The helical surface of SdpR, a bacterial transcriptional repressor, posed a problem of mixed chemistry. A binder had to cover leucine, methionine and phenylalanine side chains, which call for a close nonpolar fit, while offering hydrogen bonds to an arginine and a glutamine at the same site.

The target sequence: MNEVFKALSDPTRRRILQLLGRGELTAGELSTHFDMSKPSMSHHFSVLKEADLVSSRREGQQIYYALNTTVLQDVMSRIWDLFGGPSEKGGGT

The starting binder, a 120-residue nanobody: EVQLVESGGGVVQPGGSLRLSCAASGFPIDEALMYWYRQAAGIERELIAAITFLGQIGYVDSVKGRFTISRDNSENTMYLQMNSLRAEDTGLYYCATKEPLADGRFKKYWGQGTLVTVSS

Predicted structure:
């Protein structure tokens, strides 16, 4: 869970996840959406992969990334508790 | 500076409709976790609808099928379309965003609320 929060706390990584929502993309294709260095992009991919939010595969010299949609759905459901969610009751308001 | 400003509340008859707006500034709404809450008099705020930055949408059972959440990214504005309104829907409606922090907590931001009154 700590690694998931770390992954989601950065707006760049949230944007990467959005782009992958439309389907699998290469590291190169993803990088065209951001104005940052290749090492910076690689770091973001690594953080997302360590959180199990994306998977990767090699095909030739290309690295393809895809959402791990089952993990994402579970994480979002748990974090947000969208149905029957926790009480916002403030005992000490 | 993060700001959320709700509008569109008013008085409506049972069975009527209202559309609430939440204008956001200081962050791109399509990259955020966005929520609608409501608070009836003497009751704690309750979550009623949410939309994630991935476009996942959730509703509590009491509004499912009657309320629709949406976003317009070009206006940086979230909406709540409320149909088939009932007296029990009366309350102060808030939009909110919760920013996940690396340490596992959320930083929460709230609007001031817009009042919805459903009465004959």
């Amino acid at each position: 869970m700590n690694e998931v929060f770390k992954a989601l706390s950065d707006p760049t990584r949230r944007r990467i996840l959005q782009l992958l929502g439309r389907g699998e993309l290469t590291a190169g294709e993803l990088s065209t959406h951001f104005d940052m260095s290749k090492p910076s992009m690689s770091h973001h991919f690594s953080v997302l992969k360590e959180a199990d939010l994306v998977s990767s595969r090699r095909e030739g010299q290309q690295i393809y990334y895809a959402l791990n949609t089952t993990v994402l759905q579970d994480v979002m459901s748990r974090i947000w508790d969208l149905f029957g969610g926790p009480s916002e009751k403030g005992g000490g308001t | 500076e993060v700001q959320l400003v709700e509008s569109g509340g008013g008085v409506v008859q049972p069975g009527g409709s209202l559309r609430l707006s939440c204008a956001a500034s200081g962050f791109p709404i399509d990259e955020a976790l966005m929520y609608w809450y409501r608070q009836a008099a003497g009751i704690e705020r309750e979550l009623i609808a949410a939309i994630t930055f991935l476009g996942q949408i959730g509703y509590v059972d009491s509004v499912k099928g009657r309320f629709t959440i949406s976003r317009d990214n070009s206006e940086n504005t979230m909406y709540l379309q409320m149909n088939s309104l009932r007296a029990e829907d009366t309350g102060l409606y808030y939009c909110a965003t919760k920013e996940p922090l690396a340490d596992g907590r959320f930083k929460k931001y709230w609007g001031q609320g817009t009042l919805v009154t459903v009465s004959s």

However plausible they may seem, the structures and binding effects described here were computed, not measured. Numbering is sequential along each chain and follows no antibody scheme.

The starting model used all three binding loops. In CDR1, D30 and E31 made backbone hydrogen bonds to target Q18 and R14, respectively. In CDR2, F53 lay against target L8, R14, L17 and M76, with a backbone hydrogen bond to target Q18. Binder L54 met target L17, Q18 and L72, while binder T52 and Q56 rested on target M76. In CDR3, P100 covered target F5 and L8, and binder F106 met target F5 and I79. This design was the first baseline, the running best on which each trial was built and against which it was judged.

## Trial 1: L33V, K98L and F106I

With L33V in CDR1 and K98L and F106I in CDR3, the nanobody was expected to be a weaker binder. Of the replaced residues, only F106 had steady contacts, with target F5 and I79. Losing its broad ring may have cost packing, but the variant had no reliable pose in which to check this.

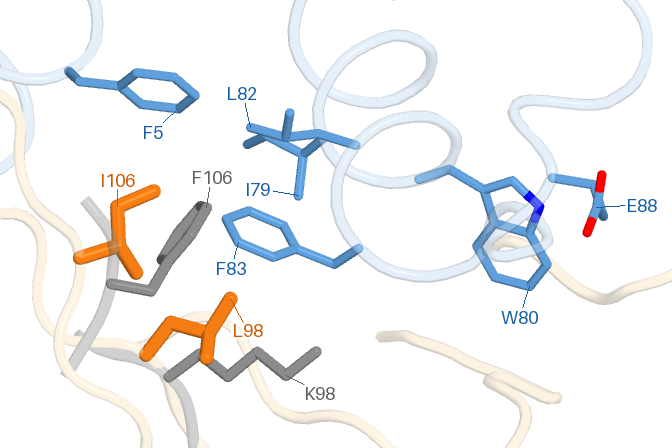
F106I and K98L near target F5, I79 and F83, with old side chains in gray, new ones in orange and target residues in blue. These views use one predicted model apiece and draw its polar contacts as dashes; only those that persist from model to model count as bonds in the text.

## Trial 2: F53Y, L54G and G58M

The CDR2 substitutions F53Y, L54G and G58M were together expected to give a weaker binder. F53 and L54 had covered a patch including target L8, L17 and L72, whereas binder G58 had no consistent partner. The new pose was uncertain, but glycine at 54 removed a packing side chain and may also have loosened the loop.

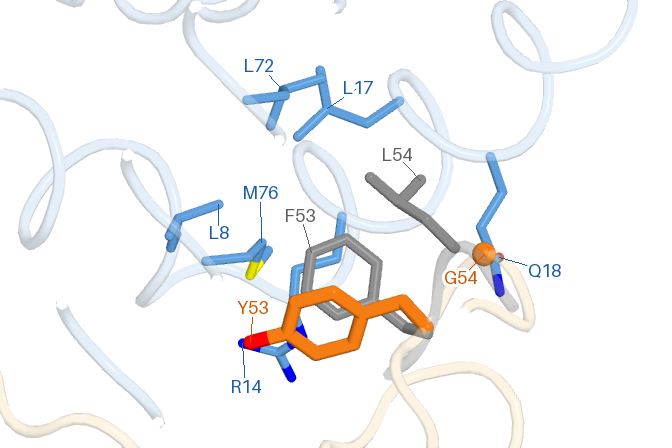
F53Y and L54G laid onto the baseline pose, beside target L8, L17, Q18 and L72.

## Trial 3: A102Y

A102Y alone, in CDR3, was expected to make the nanobody a weaker binder. The alanine had only grazed target N2, F5, K6 and S9. Such light contact need not mean spare room, and tyrosine may have crowded the helix, although the variant could not be placed with confidence.

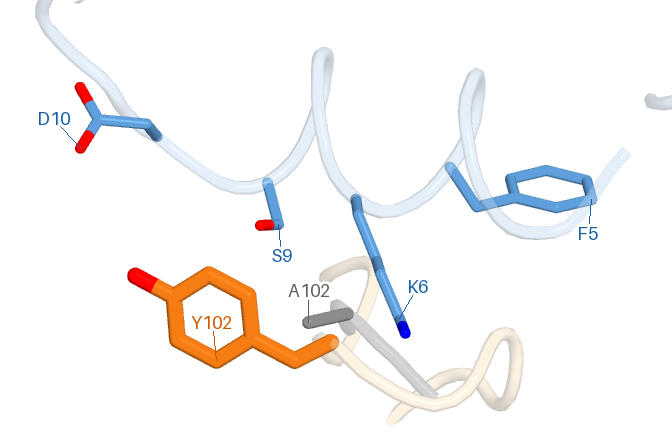
A102Y beside target F5, K6, S9 and D10.

## Trial 4: E31Q, F53I and G58D

A weaker binder was expected from E31Q in CDR1 combined with F53I and G58D in CDR2. The bond from E31 to target R14 used the backbone, so glutamine could in principle have kept it. Branched isoleucine, however, may have been a poor replacement for the flat ring between target L8, R14, L17 and M76. No dependable pose emerged to support that reading.

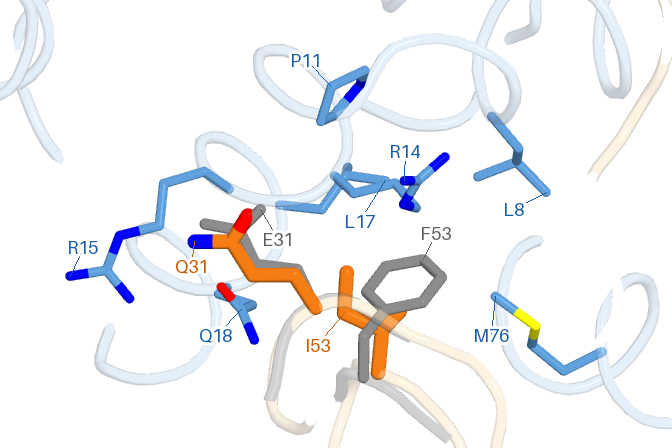
F53I and E31Q superimposed on the baseline pose, with target L8, R14, Q18 and M76.

## Trial 5: Y35V, Q56F and G104L

One substitution in each loop, Y35V, Q56F and G104L, yielded what was expected to be a weaker binder. Y35 had made no lasting contact, Q56 had leaned on target M76, and binder G104 had brushed target F5. Phenylalanine often suits a methionine partner, but with the pose unresolved and other changes present, its own effect remained unknown.

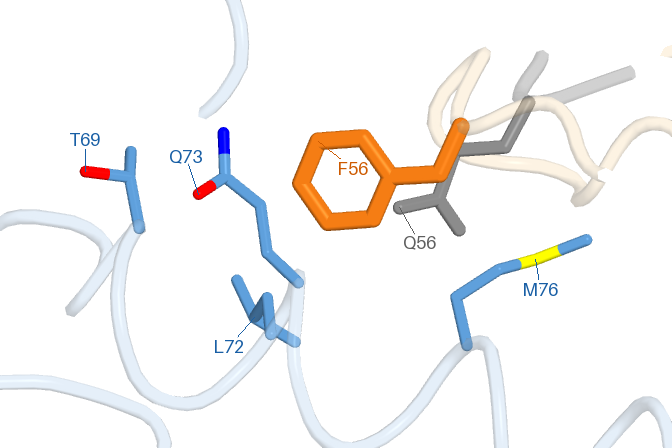
Q56F among target T69, L72, Q73 and M76.

## Trial 6: L101I and G104Y

The CDR3 pair L101I and G104Y was expected to produce a weaker binder. Both original residues had skimmed target F5, with L101 also near target S9. Glycine permits backbone turns that other residues resist, so an altered loop shape was one possible cause, though the variant's placement was uncertain.

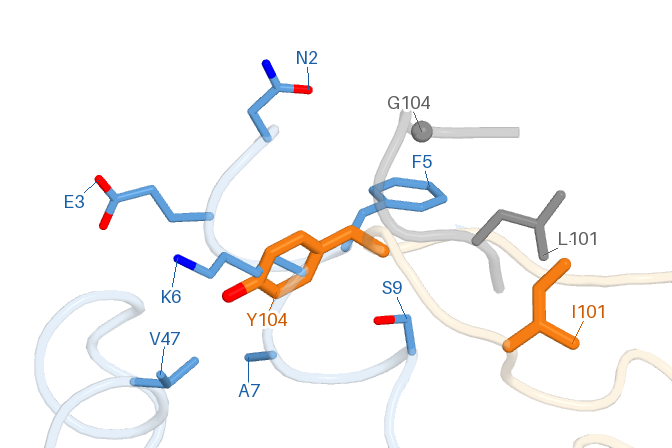
G104Y and L101I overlaid on the baseline pose, near target N2, F5, K6 and S9.

## Trial 7: E31Q, P100R and G104L

The variant carrying E31Q in CDR1 with P100R and G104L in CDR3 was expected to be a weaker binder. It had no convincing pose. P100 had sat on target F5 and L8, a nonpolar surface offering little to compensate a buried charge. Arginine was therefore a plausible liability, as was the loss of glycine at 104.

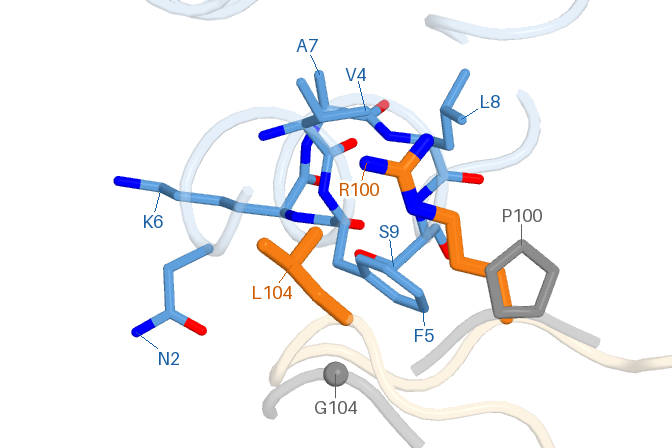
P100R and G104L laid onto the baseline pose, beside target F5, L8 and S9.

## Trial 8: E31Q, P100D and R105M

Combining E31Q with the CDR3 substitutions P100D and R105M was expected to give a weaker binder. R105 had been only marginally in touch with target F5. Aspartate at 100 would probably be costly to strip of water against target F5 and L8, but it was not tested alone, and the new contacts could not be established.

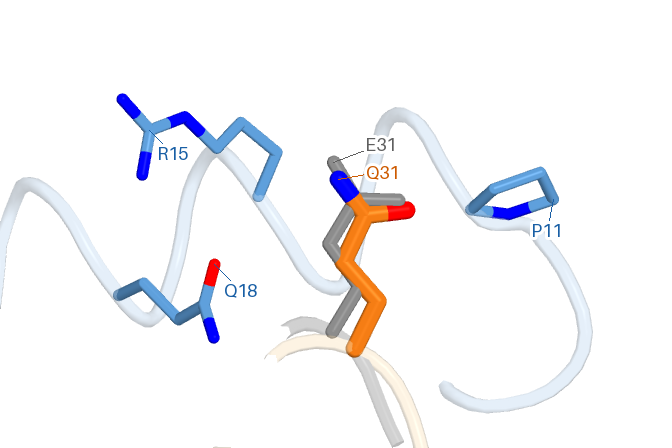
E31Q near target P11, R15 and Q18.

## Trial 9: F53M and F106Y

F53M in CDR2 and F106Y in CDR3 left a design expected to be a weaker binder. Flexible methionine replaced the rigid ring beside target L8 and L17, and tyrosine added a hydroxyl to the ring that had met target F5 and I79. Either could have disturbed the packing, and the model was too uncertain to say which.

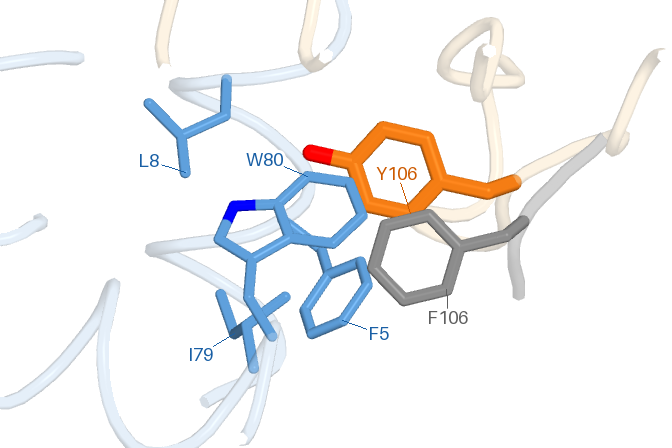
F106Y superimposed on the baseline pose, with target F5, L8, I79 and W80.

## Trial 10: F53Y, I57L and A102V

Together, F53Y and I57L in CDR2 and A102V in CDR3 were expected to make a weaker binder. I57 had no regular target partner and A102 only glancing ones, leaving F53 as the most engaged residue changed. Without a trustworthy pose, both its new hydroxyl and the extra bulk at 102 remained possible causes.

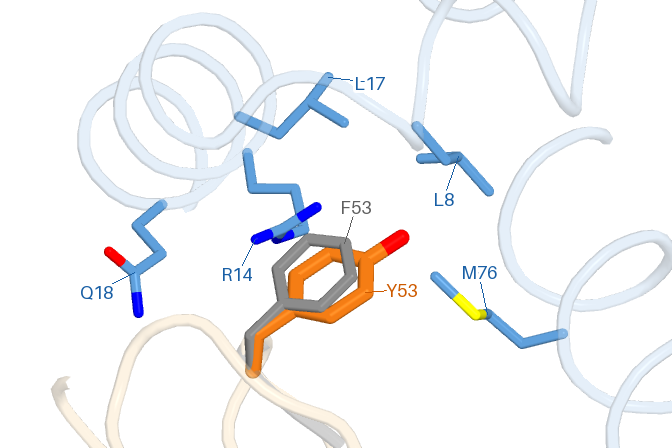
F53Y overlaid on the baseline pose, among target L8, R14, L17, Q18 and M76.

## Trial 11: F53Y and Y59F

A weaker binder was also expected when F53Y was paired with Y59F in CDR2. The variant's pose was unsettled, but Y59 had not steadily touched the target. Every variant containing F53Y had fallen behind, suggesting without isolating it that a hydroxyl fitted poorly among target L8, L17 and M76.

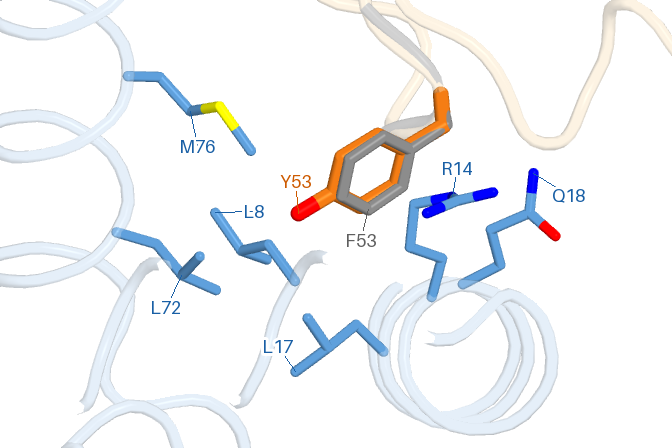
F53Y laid onto the baseline pose, near target L8, L17, L72 and M76.

## Trial 12: L101Y

On its own, L101Y in CDR3 was expected to yield a weaker binder. Leucine had made only fleeting contact with target F5 and S9, and tyrosine could not be positioned reliably, so the contacts did not explain the loss. The starting design remained the baseline.

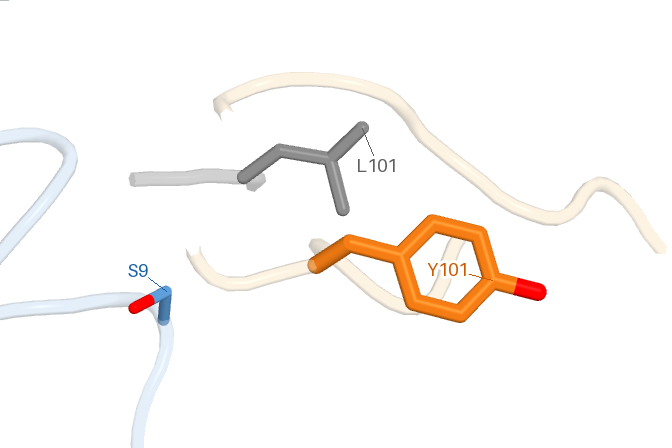
L101Y beside target S9.

## Trial 13: P100I

With P100I in CDR3, the nanobody was expected to be a stronger binder. Isoleucine kept proline's contacts with target F5 and L8 and extended to target S9. A larger nonpolar side chain probably covered this helix more fully, and release from proline's backbone constraint may have helped. P100I was carried forward into the new baseline.

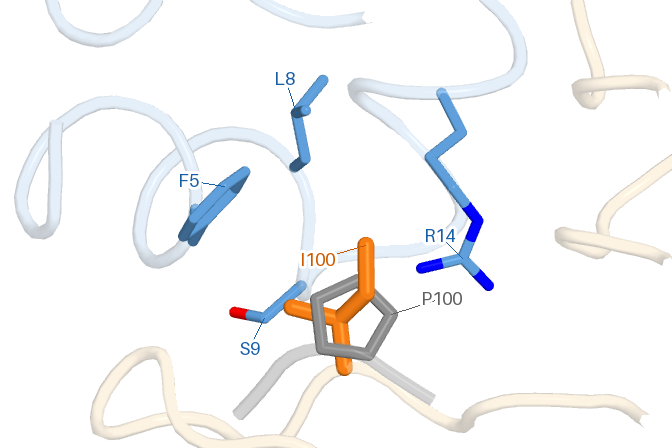
P100I with target F5, L8, S9 and R14.

## Trial 14: D103S

The CDR3 variant D103S was expected to be neither a stronger nor a weaker binder. Serine, like aspartate, just grazed target N2 and K6. The negative charge apparently contributed little despite the nearby lysine, and the baseline kept D103.

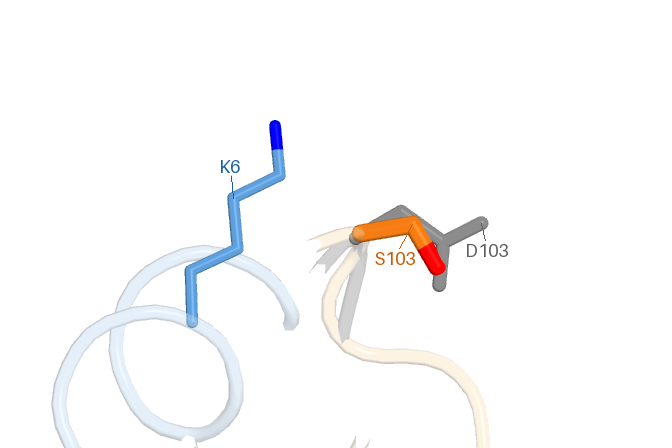
D103S near target K6.

## Trial 15: A50F, Q56Y and L101N

A50F and Q56Y in CDR2, with L101N in CDR3, were expected to make a far weaker binder. In the baseline, A50 already lay against target W80 and binder Q56 against target M76, while binder L101 lightly touched target S9. Large rings may have overfilled places where smaller residues already reached the target, although no credible pose showed this.

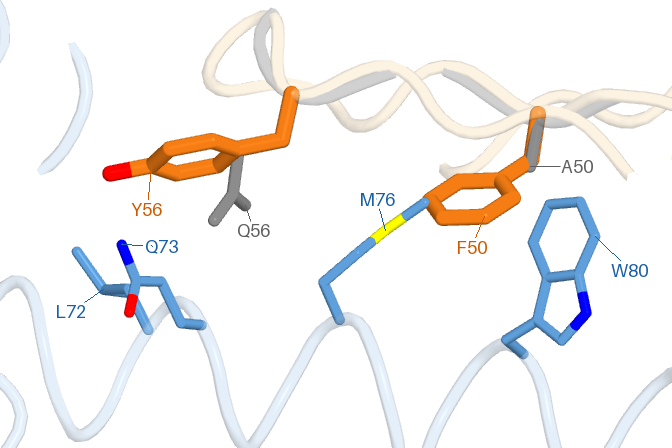
Q56Y and A50F superimposed on the baseline pose, with target L72, Q73, M76 and W80.

## Trial 16: D30K

A far weaker binder was expected from the single CDR1 substitution D30K. The bond from D30 to target Q18 ran through the backbone and did not by itself explain so large a loss. Reversing the charge may have brought repulsion from target R14 and R15, but the variant's pose was undetermined. D30 stayed.

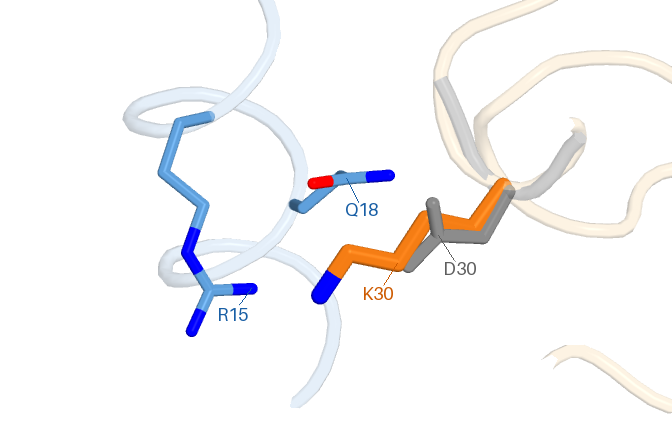
D30K overlaid on the baseline pose, beside target R15 and Q18.

## Trial 17: Q56I and G58Q

After Q56I and G58Q in CDR2, the design was expected to be a far stronger binder. I56 kept the contact with target M76, now with a wholly nonpolar side chain. Q58 packed against target W80, which glycine had scarcely reached, and binder F106 regained a contact with target I79.

A better match to methionine and fuller coverage of the tryptophan ring could both have contributed, and their shares were not separated. Both substitutions joined P100I in the baseline.

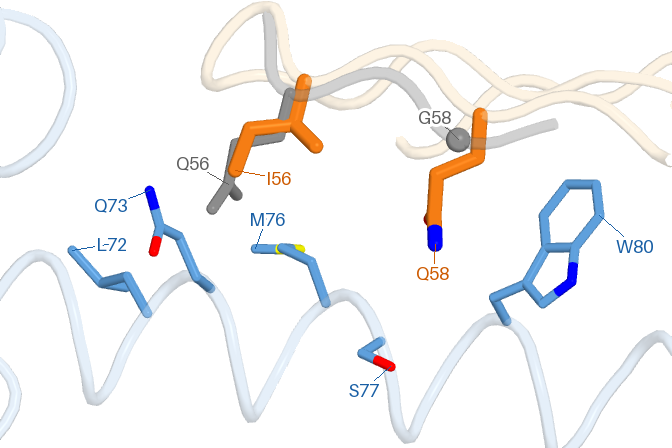
Q56I and G58Q alongside target L72, M76, S77 and W80.

## Trial 18: L33W, I56M and K98F

L33W in CDR1, I56M in CDR2 and K98F in CDR3 were jointly expected to give a stronger binder. In this baseline, L33 met only target I79, whereas tryptophan spanned target L8, R14, M76 and I79. F98 retained lysine's contact with target F83 and added target I79, while binder M56 stayed on target M76. Elsewhere, binder F53 picked up packing against target L8, L17 and Q18. Binder D103 lost a backbone hydrogen bond to target N2, and binder F106 left target I79.

The rings plausibly filled space that the smaller valine and leucine of trial 1 could not, though no substitution was isolated. All three were carried forward.

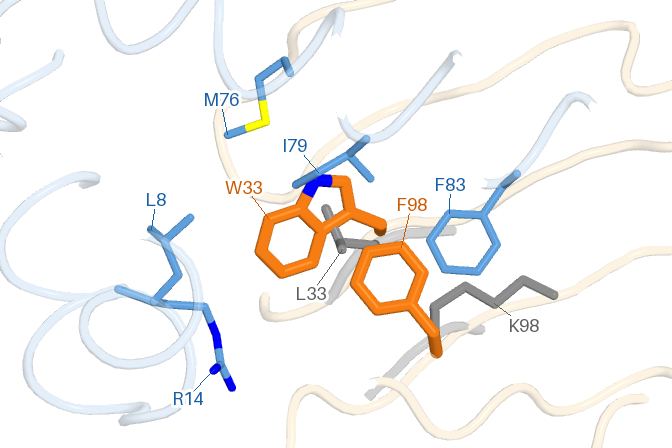
L33W and K98F with target L8, R14, M76, I79 and F83.

## Trial 19: G104P

G104P in CDR3 was expected to turn the baseline into a far weaker binder. Glycine had brushed target N2, F5 and K6, but proline held no steady contact. Binder W33, F53 and F98 lost their packing on target R14, M76 and I79, respectively, while binder M56 gained target L72 and Q73. Changes across all three loops suggested that proline's restricted backbone had reshaped CDR3 and shifted the nanobody's seating. The baseline kept glycine.

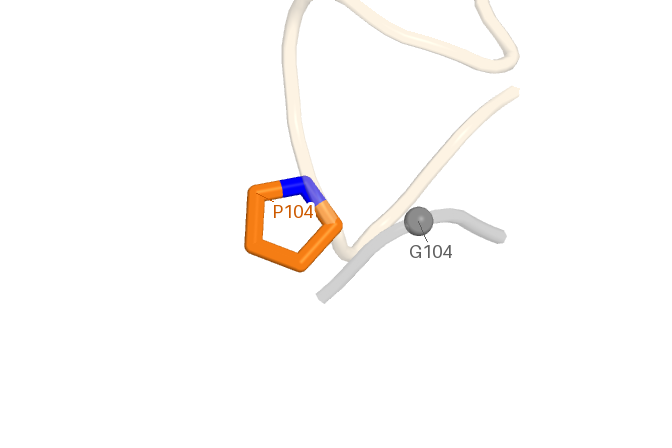
G104P, with the previous binder laid onto the new pose and no target residue near enough to draw.

## What the predictions favored

The best design came from trial 18 and carried L33W, Q56M, G58Q, K98F and P100I. It had a confidently modelled interface and was expected to be a far stronger binder than the start.

Its sequence: EVQLVESGGGVVQPGGSLRLSCAASGFPIDEAWMYWYRQAAGIERELIAAITFLGMIQYVDSVKGRFTISRDNSENTMYLQMNSLRAEDTGLYYCATFEILADGRFKKYWGQGTLVTVSS

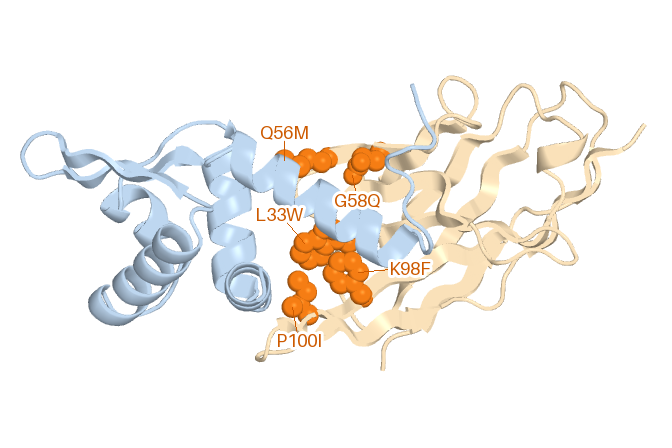
The final complex, with the target in pale blue, the binder in pale orange and side chains that differ from the start as orange spheres.

The predictions favored broad nonpolar coverage of the helices, built around aromatic residues. Binder W33 and F53 shared target L8, R14 and M76, and binder L54 extended the patch to target L72. Binder F98 covered target I79 and F83, and binder F106 met target F5, L82 and F83. Nonaromatic, hydrophobic side chains were favored at binder position 56, over target M76, and at position 100, where isoleucine gave the only gain traced to a single substitution.

Target W80 was surrounded by binder A50 and Q58 and the framework residues L47 and V60. Binder L47 and K108 also lay against target F83, whose backbone took a hydrogen bond from framework Y37. At the polar part of the site, binder D30, E31 and F53 kept their backbone bonds to target Q18 and R14.

The clearest things to avoid, each tested alone, were lysine at binder position 30 and proline at 104, followed by tyrosine at 101 or 102. Combined substitutions argued more tentatively against a charge at 100, large rings at 50 and 56, and replacing F53, L54 or F106. Overall, the predictions favored aromatic rings at 33, 53, 98 and 106, nonpolar packing at 54, 56 and 100, aspartate at 30, and small residues at 102 and 104.